# Substitutions in a minibinder against RelE

The target is the bacterial addiction module toxin RelE.

Target sequence: MTKVIYYITSSGDNPFDKFLDSLSEQQQRKILRILTNIKVYGLTTAIPHIKKLIGTPFWEIRILGQDNIRVFYAVLLKDSILVIHGFTKKSQKTPFREIKTAMDRLNDWLDK

Starting minibinder sequence: SDRKEIALNAFKNFLEGVADFILEKLGKPDAVKTSELARLRDELIRQHEKATAYHKNEAPKLSADEVFKQYKEFQKILMSLERRIVEAQ

The two are predicted to dock like this:
């Protein structure tokens, strides 16, 4: 069982939840299924969907097919992850701004 | 308690990401074709080695706040170098 923590801003906003709300119900179900499987069965169940982001502390969860959805997370401890950023990828390259957003959020979370 | 362990782990995970960047982006003989890229590669390796030594030898002795401060400094340096390398390739 893996603890799945979500980044919350100092004002109490959940940016990942807001990202989910912008998606279709089908897209939400795909994402939530993967996150639930990680929570219940651990990260090994996500191996087909995850990729390490070189040069960063992050992993990305890839939501299959034409959706082009990515979810960044950081490993906090052996059995805990911080879900930090979700976005729709417009090209094959991850824009630096998405990495910067995730890094800023991680630093904010770590400062608390 | 957990805050310091989390800080050290976040620092370690970042440094492993930088090592992967060095290997994948700069590890091939053909990856570094200009003197600018060679200087950037050498500086990235030097800073990564410095940060790695700091994480191993100094950070465990320090408070979580001190570790975070230095981690953020190394983040700025290492990520700037990575970005400049990508842009120069």
């Amino acid at each position: 069982m893996t603890k799945v923590i979500y980044y919350i801003t100092s004002s109490g906003d959940n940016p990942f939840d807001k990202f989910l709300d912008s998606l279709s119900e089908q897209q939400q179900r795909k994402i939530l299924r993967i996150l639930t499987n990680i929570k219940v069965y651990g990260l090994t169940t996500a191996i087909p969907h995850i990729k390490k982001l070189i040069g960063t502390p992050f992993w990305e969860i890839r939501i299959l097919g034409q959706d082009n959805i990515r979810v960044f997370y950081a490993v906090l401890l052996k059995d805990s992850i911080l879900v930090i950023h979700g976005f729709t990828k417009k090209s094959q390259k991850t824009p630096f701004r998405e990495i910067k957003t995730a890094m800023d959020r991680l630093n904010d979370w770590l400062d608390k | 308690s957990d805050r310091k362990e989390i800080a050290l782990n976040a620092f370690k995970n970042f440094l492993e990401g930088v090592a992967d960047f060095i290997l994948e982006k700069l590890g091939k003989p053909d990856a570094v074709k200009t003197s600018e890229l060679a200087r950037l590669r050498d500086e990235l390796i030097r800073q990564h080695e410095k940060a790695t030594a700091y994480h191993k030898n100094e950070a465990p002795k320090l408070s979580a706040d001190e570790v975070f401060k230095q981690y953020k400094e190394f983040q700025k340096i290492l990520m700037s170098l990575e970005r400049r390398i990508v842009e120069a390739q």

Every structure and binding outcome described here is a computed prediction, and none has been measured.

## V18M/F68R

What happens with V18M in the binder's first helix and F68R in its third? The variant scores far below the starting design and is set aside. Originally, V18 grazes target G55 and F68 rests on target L110, but the variant cannot be placed reliably on RelE. A charged arginine may be a poor neighbour for that leucine, although the methionine could also contribute.

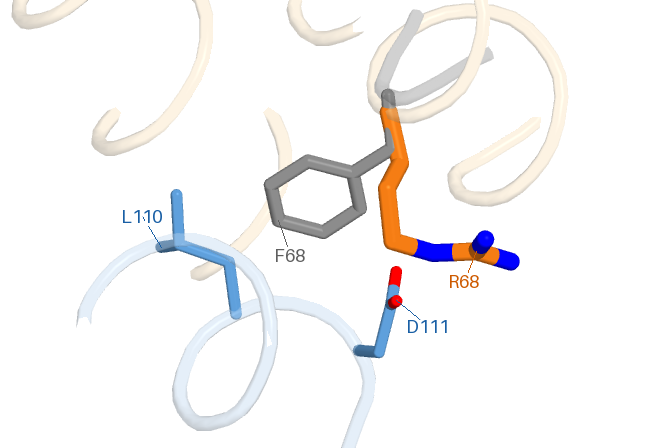
F68R overlaid on the earlier design's pose, with the old side chain gray, the new one orange, and target L110 and D111 blue. Each close-up shows one of several predicted models, with close polar atoms joined by dashes; some don't hold up in repeat predictions, and the text doesn't count them.

## I6F/F21Q

Can helix 1 gain one aromatic ring and give up another through I6F/F21Q? The pair is expected to hurt badly. In the starting design, I6 lies against target L77 and W109, while F21 covers target I54 and G55. No dependable pose remains afterward, perhaps because one hydrophobic contact becomes bulkier just as the other becomes polar.

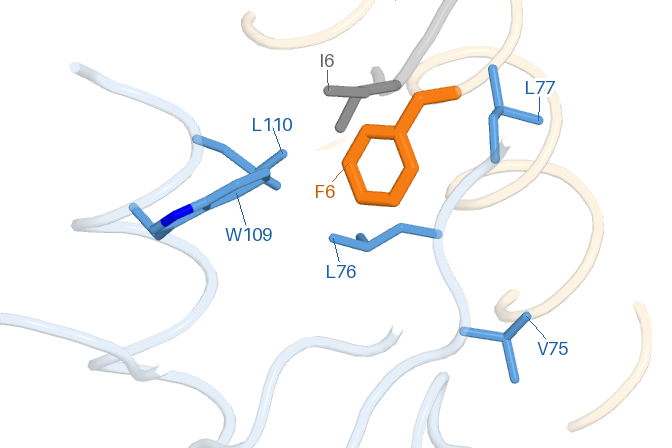
I6F beside target V75, L76, L77, W109 and L110.

## N13R/F68R

How does the binder fare with two new arginines, N13R/F68R? The modelled interface deteriorates sharply, so the starting design stays. Binder N13 originally hydrogen-bonds to the backbone of target V75, a job that may need a short side chain. The new complex is too uncertain to interpret. A second large loss involving F68R makes that substitution suspect without isolating it.

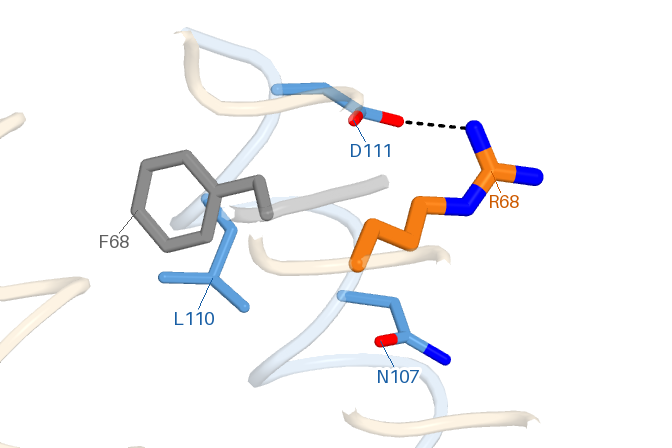
F68R with target N107, L110 and D111.

## D2E/Y71F

Does the conservative pair D2E/Y71F make a difference? It is expected to help, and this variant becomes the best design so far. Neither original residue holds a steady contact with RelE. Now E2, at the start of helix 1, reaches target L77, and F71 in helix 3 settles against target L110.

Glutamate's extra carbon plausibly supplies reach, while removing tyrosine's hydroxyl may let the ring sit more comfortably on a hydrophobic surface. Their contributions cannot be separated, and both are carried forward.

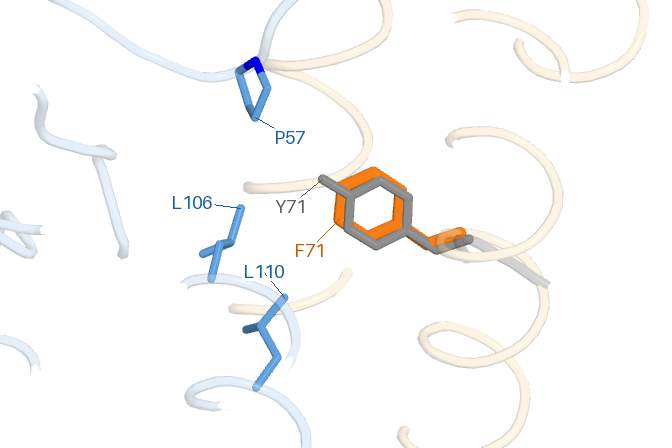
Y71F with target P57, L106 and L110.

## N13L/R83I

What if two polar side chains turn hydrophobic, as in N13L/R83I? This variant scores far below the best design so far. L13 touches target P57 and V75 but cannot make asparagine's hydrogen bond to the V75 backbone. I83 in helix 3 keeps the contact with target F96, while binder D20 and K25 both lose target I54. The missing hydrogen bond is a plausible cause, since it may help position helix 1.

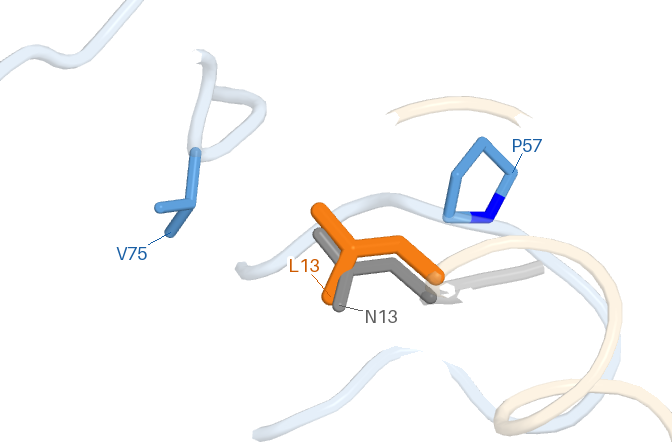
N13L next to target P57 and V75.

## E5R/F68Y

What do a charge reversal and an added hydroxyl, E5R/F68Y, bring? They are predicted to be harmful. E5 in helix 1 leans on target L77, whereas R5 finds no lasting partner. Y68 stays against target L110 and D111 and adds a hydrogen bond to the L110 backbone, but loses target N107. The new bond apparently does not repay the pair's costs.

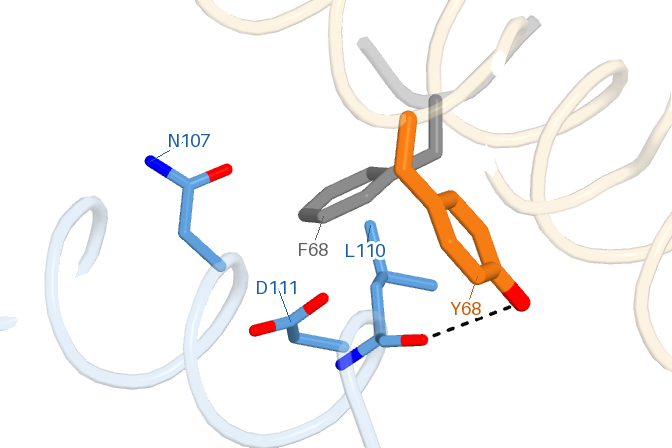
F68Y among target N107, L110 and D111.

## N9V/E82L

How does N9V/E82L, with a new hydrophobic residue on each of helices 1 and 3, compare? It scores about the same and is not kept. N9 hydrogen-bonds to the backbone of target V75 and L76, while V9 only brushes target V75 and L77. L82 sits on target G55 as glutamate does, and binder M79 gains contact with target F96. The added packing may offset the lost bonds, or those bonds may matter little.

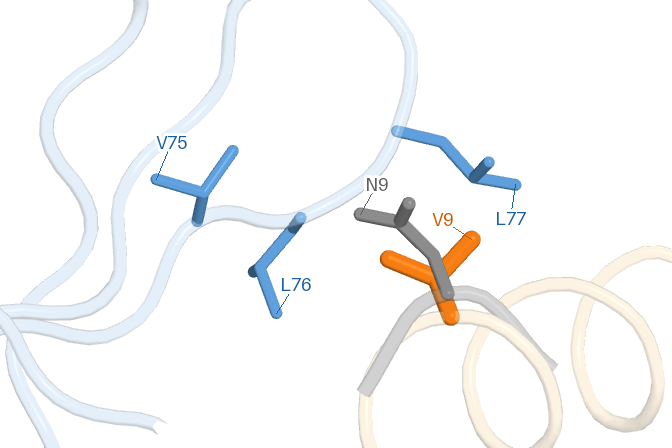
N9V beside target V75, L76 and L77.

## E5I/D20I

Can isoleucines replace two acids in helix 1 through E5I/D20I? The modelled interface deteriorates severely. Beforehand, E5 touches target L77 and D20 touches target I54, both seemingly good partners for isoleucine. Yet the variant has no trustworthy pose, and the old contacts do not explain why.

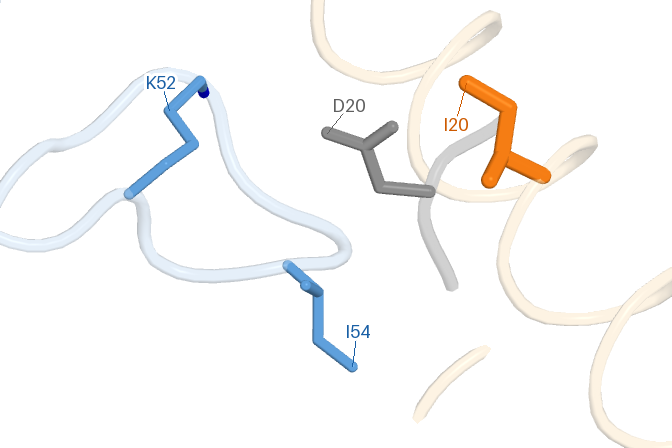
D20I superimposed on the earlier design's pose, with target K52 and I54.

## R3F/N13G

What comes of R3F/N13G, which adds a ring to helix 1 and removes a side chain? It is expected to hurt. R3 hydrogen-bonds to the backbone of target L110, whereas F3 simply rests against that residue. G13 gives up the bond to target V75 and only skims target K52, T56 and P57. Binder F14 gains contact with target G55, seemingly too little to make up for the lost hydrogen bonds.

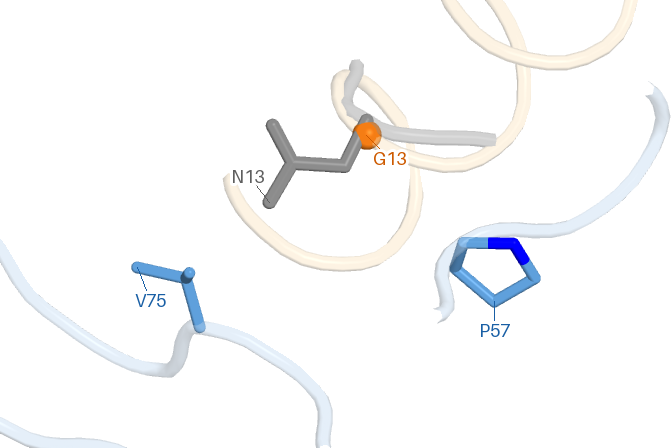
N13G with target P57 and V75.

## K72Y/Q75N

How does helix 3 respond to K72Y/Q75N? The variant scores well below the best design so far, a large drop. In that design, K72 lies along target N107, and Q75 hydrogen-bonds to the same residue while touching target M103. The variant's placement is unreliable, but a shorter amide might fall short of its partner, and tyrosine might crowd the site.

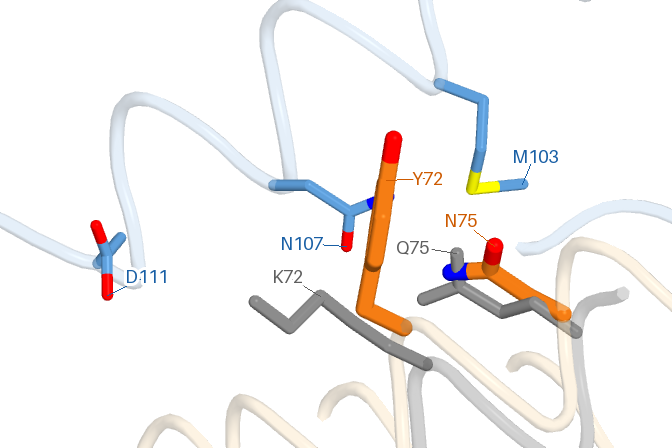
Q75N and K72Y with target M103, N107 and D111.

## A10V/F14L

What about redistributing hydrophobic bulk along helix 1 with A10V/F14L? The modelled interface improves, and both substitutions join the best design so far. A10 lightly touches target P57 and L110, and V10 extends that light contact to target V75, L76 and L106. L14 preserves phenylalanine's packing on target T56 and P57, while binder F71 now also meets target L106. Together, the changes appear to fit this hydrophobic patch more closely.

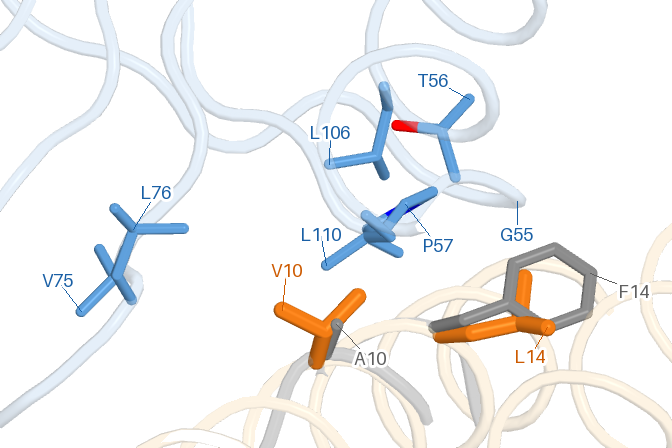
F14L and A10V amid target G55, T56, P57, V75, L76, L106 and L110.

## K25M/R83M

Can methionine stand in for two basic residues, as in K25M/R83M? The exchange is predicted to be harmless, with no gain to carry forward. M83 holds target F96 as arginine does, suggesting that this contact needs no charge. M25 loses lysine's contact with target I54, as does binder E24, while binder F21 shifts from target G55 onto I54 and may compensate.

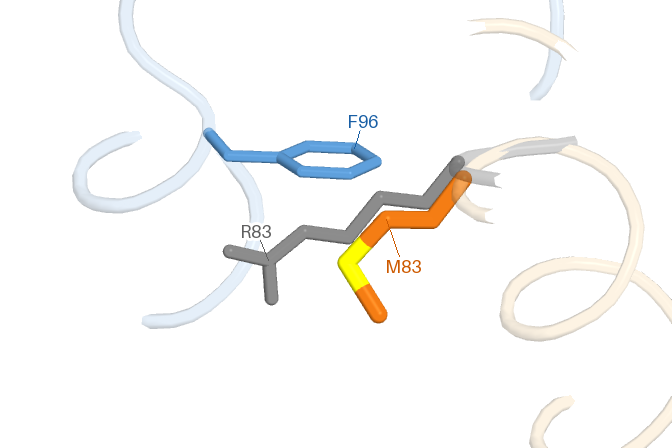
R83M beside target F96.

## G17M/Q75Y

What do the larger side chains of G17M/Q75Y do? They are predicted to be very harmful. G17 in helix 1 normally makes a backbone-to-backbone hydrogen bond with target G55, and Q75 engages target M103 and N107. No credible pose emerges for the variant. Such a close backbone approach probably leaves little room for methionine, though losing glutamine's hydrogen bond could matter too.

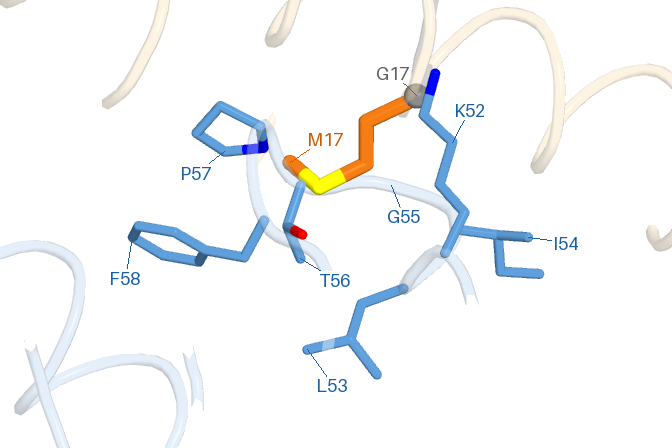
G17M laid over the earlier design's pose, with target residues K52 through F58.

## V18M/F68S

How does V18M fare alongside a small polar substitution, F68S? The variant scores level with the best design so far, which stays in place. M18 presses on target G55 more fully than valine, while S68 keeps only a trace of the ring's contact with target L110. Elsewhere, binder V10 gains packing on target L106, and binder F21 and E24 lose target G55 and I54, respectively.

A ring at position 68 thus looks dispensable here, possibly because binder F71 now also covers target L110.

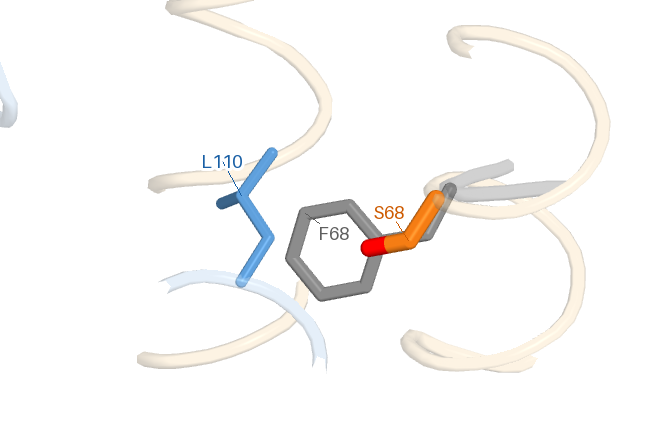
F68S next to target L110.

## L14H/E82D

What is the effect of L14H/E82D, a polar ring paired with a shorter acid? The modelled interface deteriorates. H14 retains target T56 and P57 and adds a hydrogen bond to the backbone of target G55, but D82 hardly reaches G55, where glutamate rests. Binder N13 and F71 lose their packing on target P57 and L106, respectively, although binder V10 and V18 gain contacts. With so mixed a rearrangement, no single cause stands out.

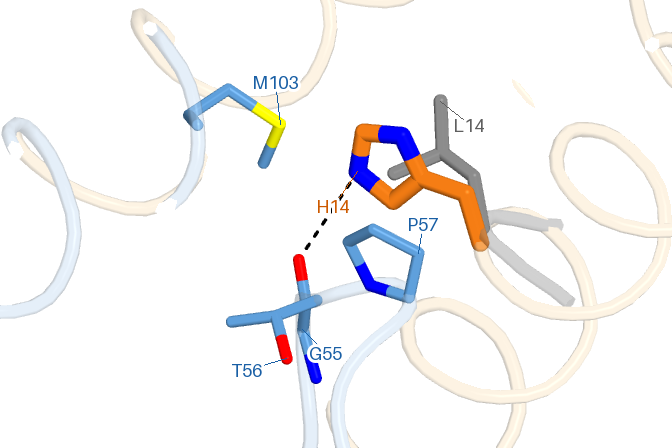
L14H with target G55, T56, P57 and M103.

## E16D/F71M

Does E16D/F71M, which preserves charge and hydrophobic character, change the picture? It is expected to hurt a great deal. E16 in helix 1 only grazes target K52, whereas F71 sits against target L106 and L110. The variant cannot be positioned with confidence. Replacing that broad ring with a flexible chain is the likelier cause, but aspartate also tends to destabilize helices.

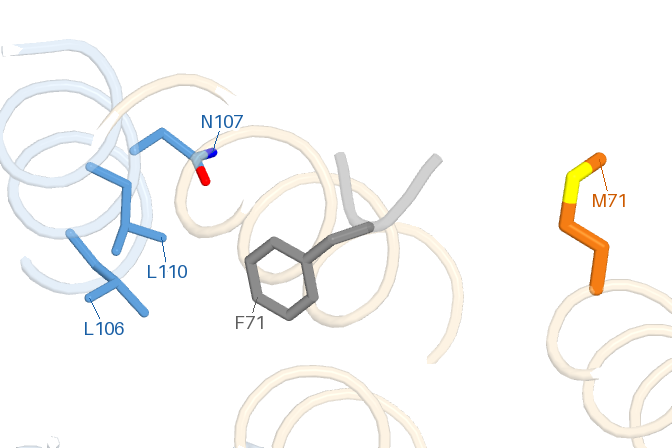
F71M overlaid on the earlier design's pose, with target L106, N107 and L110.

## L14F/F68S

What if phenylalanine returns to position 14 and leaves position 68, giving L14F/F68S? The pair is predicted to be harmless but is not adopted. Like leucine, F14 lies on target T56 and P57, while S68 merely skims target L110 and D111. Binder V10 packs more fully against target L76 and L106, perhaps balancing losses that include binder N9's bond to target V75.

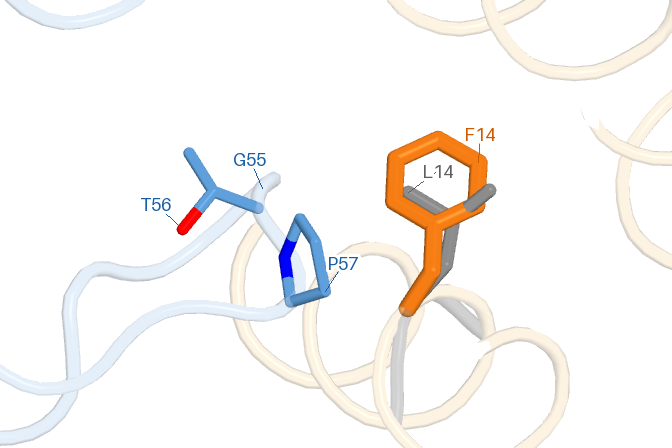
L14F beside target G55, T56 and P57.

## E2L/L14F

And if L14F comes with E2L instead? The modelled interface is about as good as before, so the best design so far stands. L2 makes only faint contact with target L77, where E2 packs, and F14 again covers target T56 and P57. Restoring F14 has now cost little in two settings. This hints that A10V supplies much of the earlier gain, though no variant tests it alone.

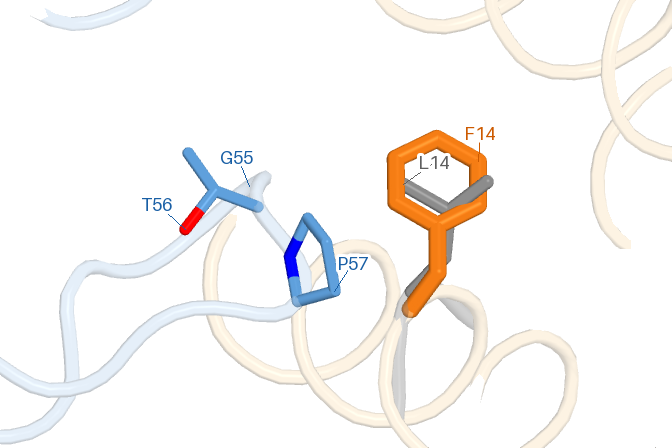
L14F with target G55, T56 and P57.

## E82Q/R83L

What follows when E82Q/R83L removes neighbouring charges from helix 3? The variant scores neither clearly above nor below the best design so far and is not kept. Q82 stays on target G55 and adds a hydrogen bond to its backbone, while binder F21 loses contact with that glycine. L83 takes over arginine's contact with target F96. The charged pair does not appear essential.

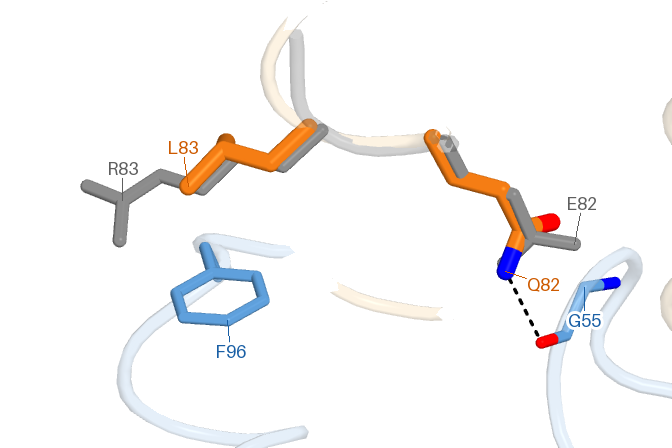
E82Q and R83L with target G55 and F96.

## The design with D2E/A10V/F14L/Y71F

The best design overall carries D2E/A10V/F14L/Y71F. It scores far above the starting design, and its interface is predicted with confidence.

Final sequence: SERKEIALNVFKNLLEGVADFILEKLGKPDAVKTSELARLRDELIRQHEKATAYHKNEAPKLSADEVFKQFKEFQKILMSLERRIVEAQ

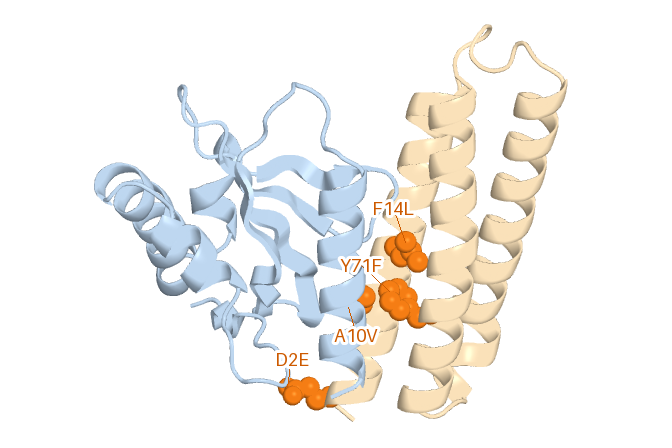
The whole final complex, with the target pale blue, the binder pale orange, and side chains that differ from the start as orange spheres.

## What RelE wants from a binder

The predictions favor well-fitted hydrophobic side chains over target L106 and L110 and the nearby P57, V75 and L76. Phenylalanine at binder position 71 and valine at 10 serve this patch, with either leucine or phenylalanine at 14 against target T56 and P57. Binder E2, E5 and I6 line target L77. Because substitutions come in pairs, these preferences for individual positions remain inferences.

The models also favor keeping particular hydrogen bonds: binder N13 to the backbone of target V75, binder G17 to the backbone of target G55, and binder Q75 to target N107. That means a short amide at 13, no side chain at 17 and a longer amide at 75. Every variant that alters one of them scores lower.

There is more freedom at binder positions 9, 18 and 25, while 82 accepts leucine or glutamine and 83 accepts methionine or leucine. Position 68 tolerates serine in the final design, though earlier variants with arginine or tyrosine there fare worse.

The predictions discourage replacing the ring at 71 with methionine, and they disfavor the pairs I6F/F21Q, E5I/D20I and L14H/E82D. Neither extra hydrophobicity nor an extra hydrogen bond is reliably expected to help. The modelled gains come from modest changes of shape that extend the packing while leaving N13, G17 and Q75 in place on the binder.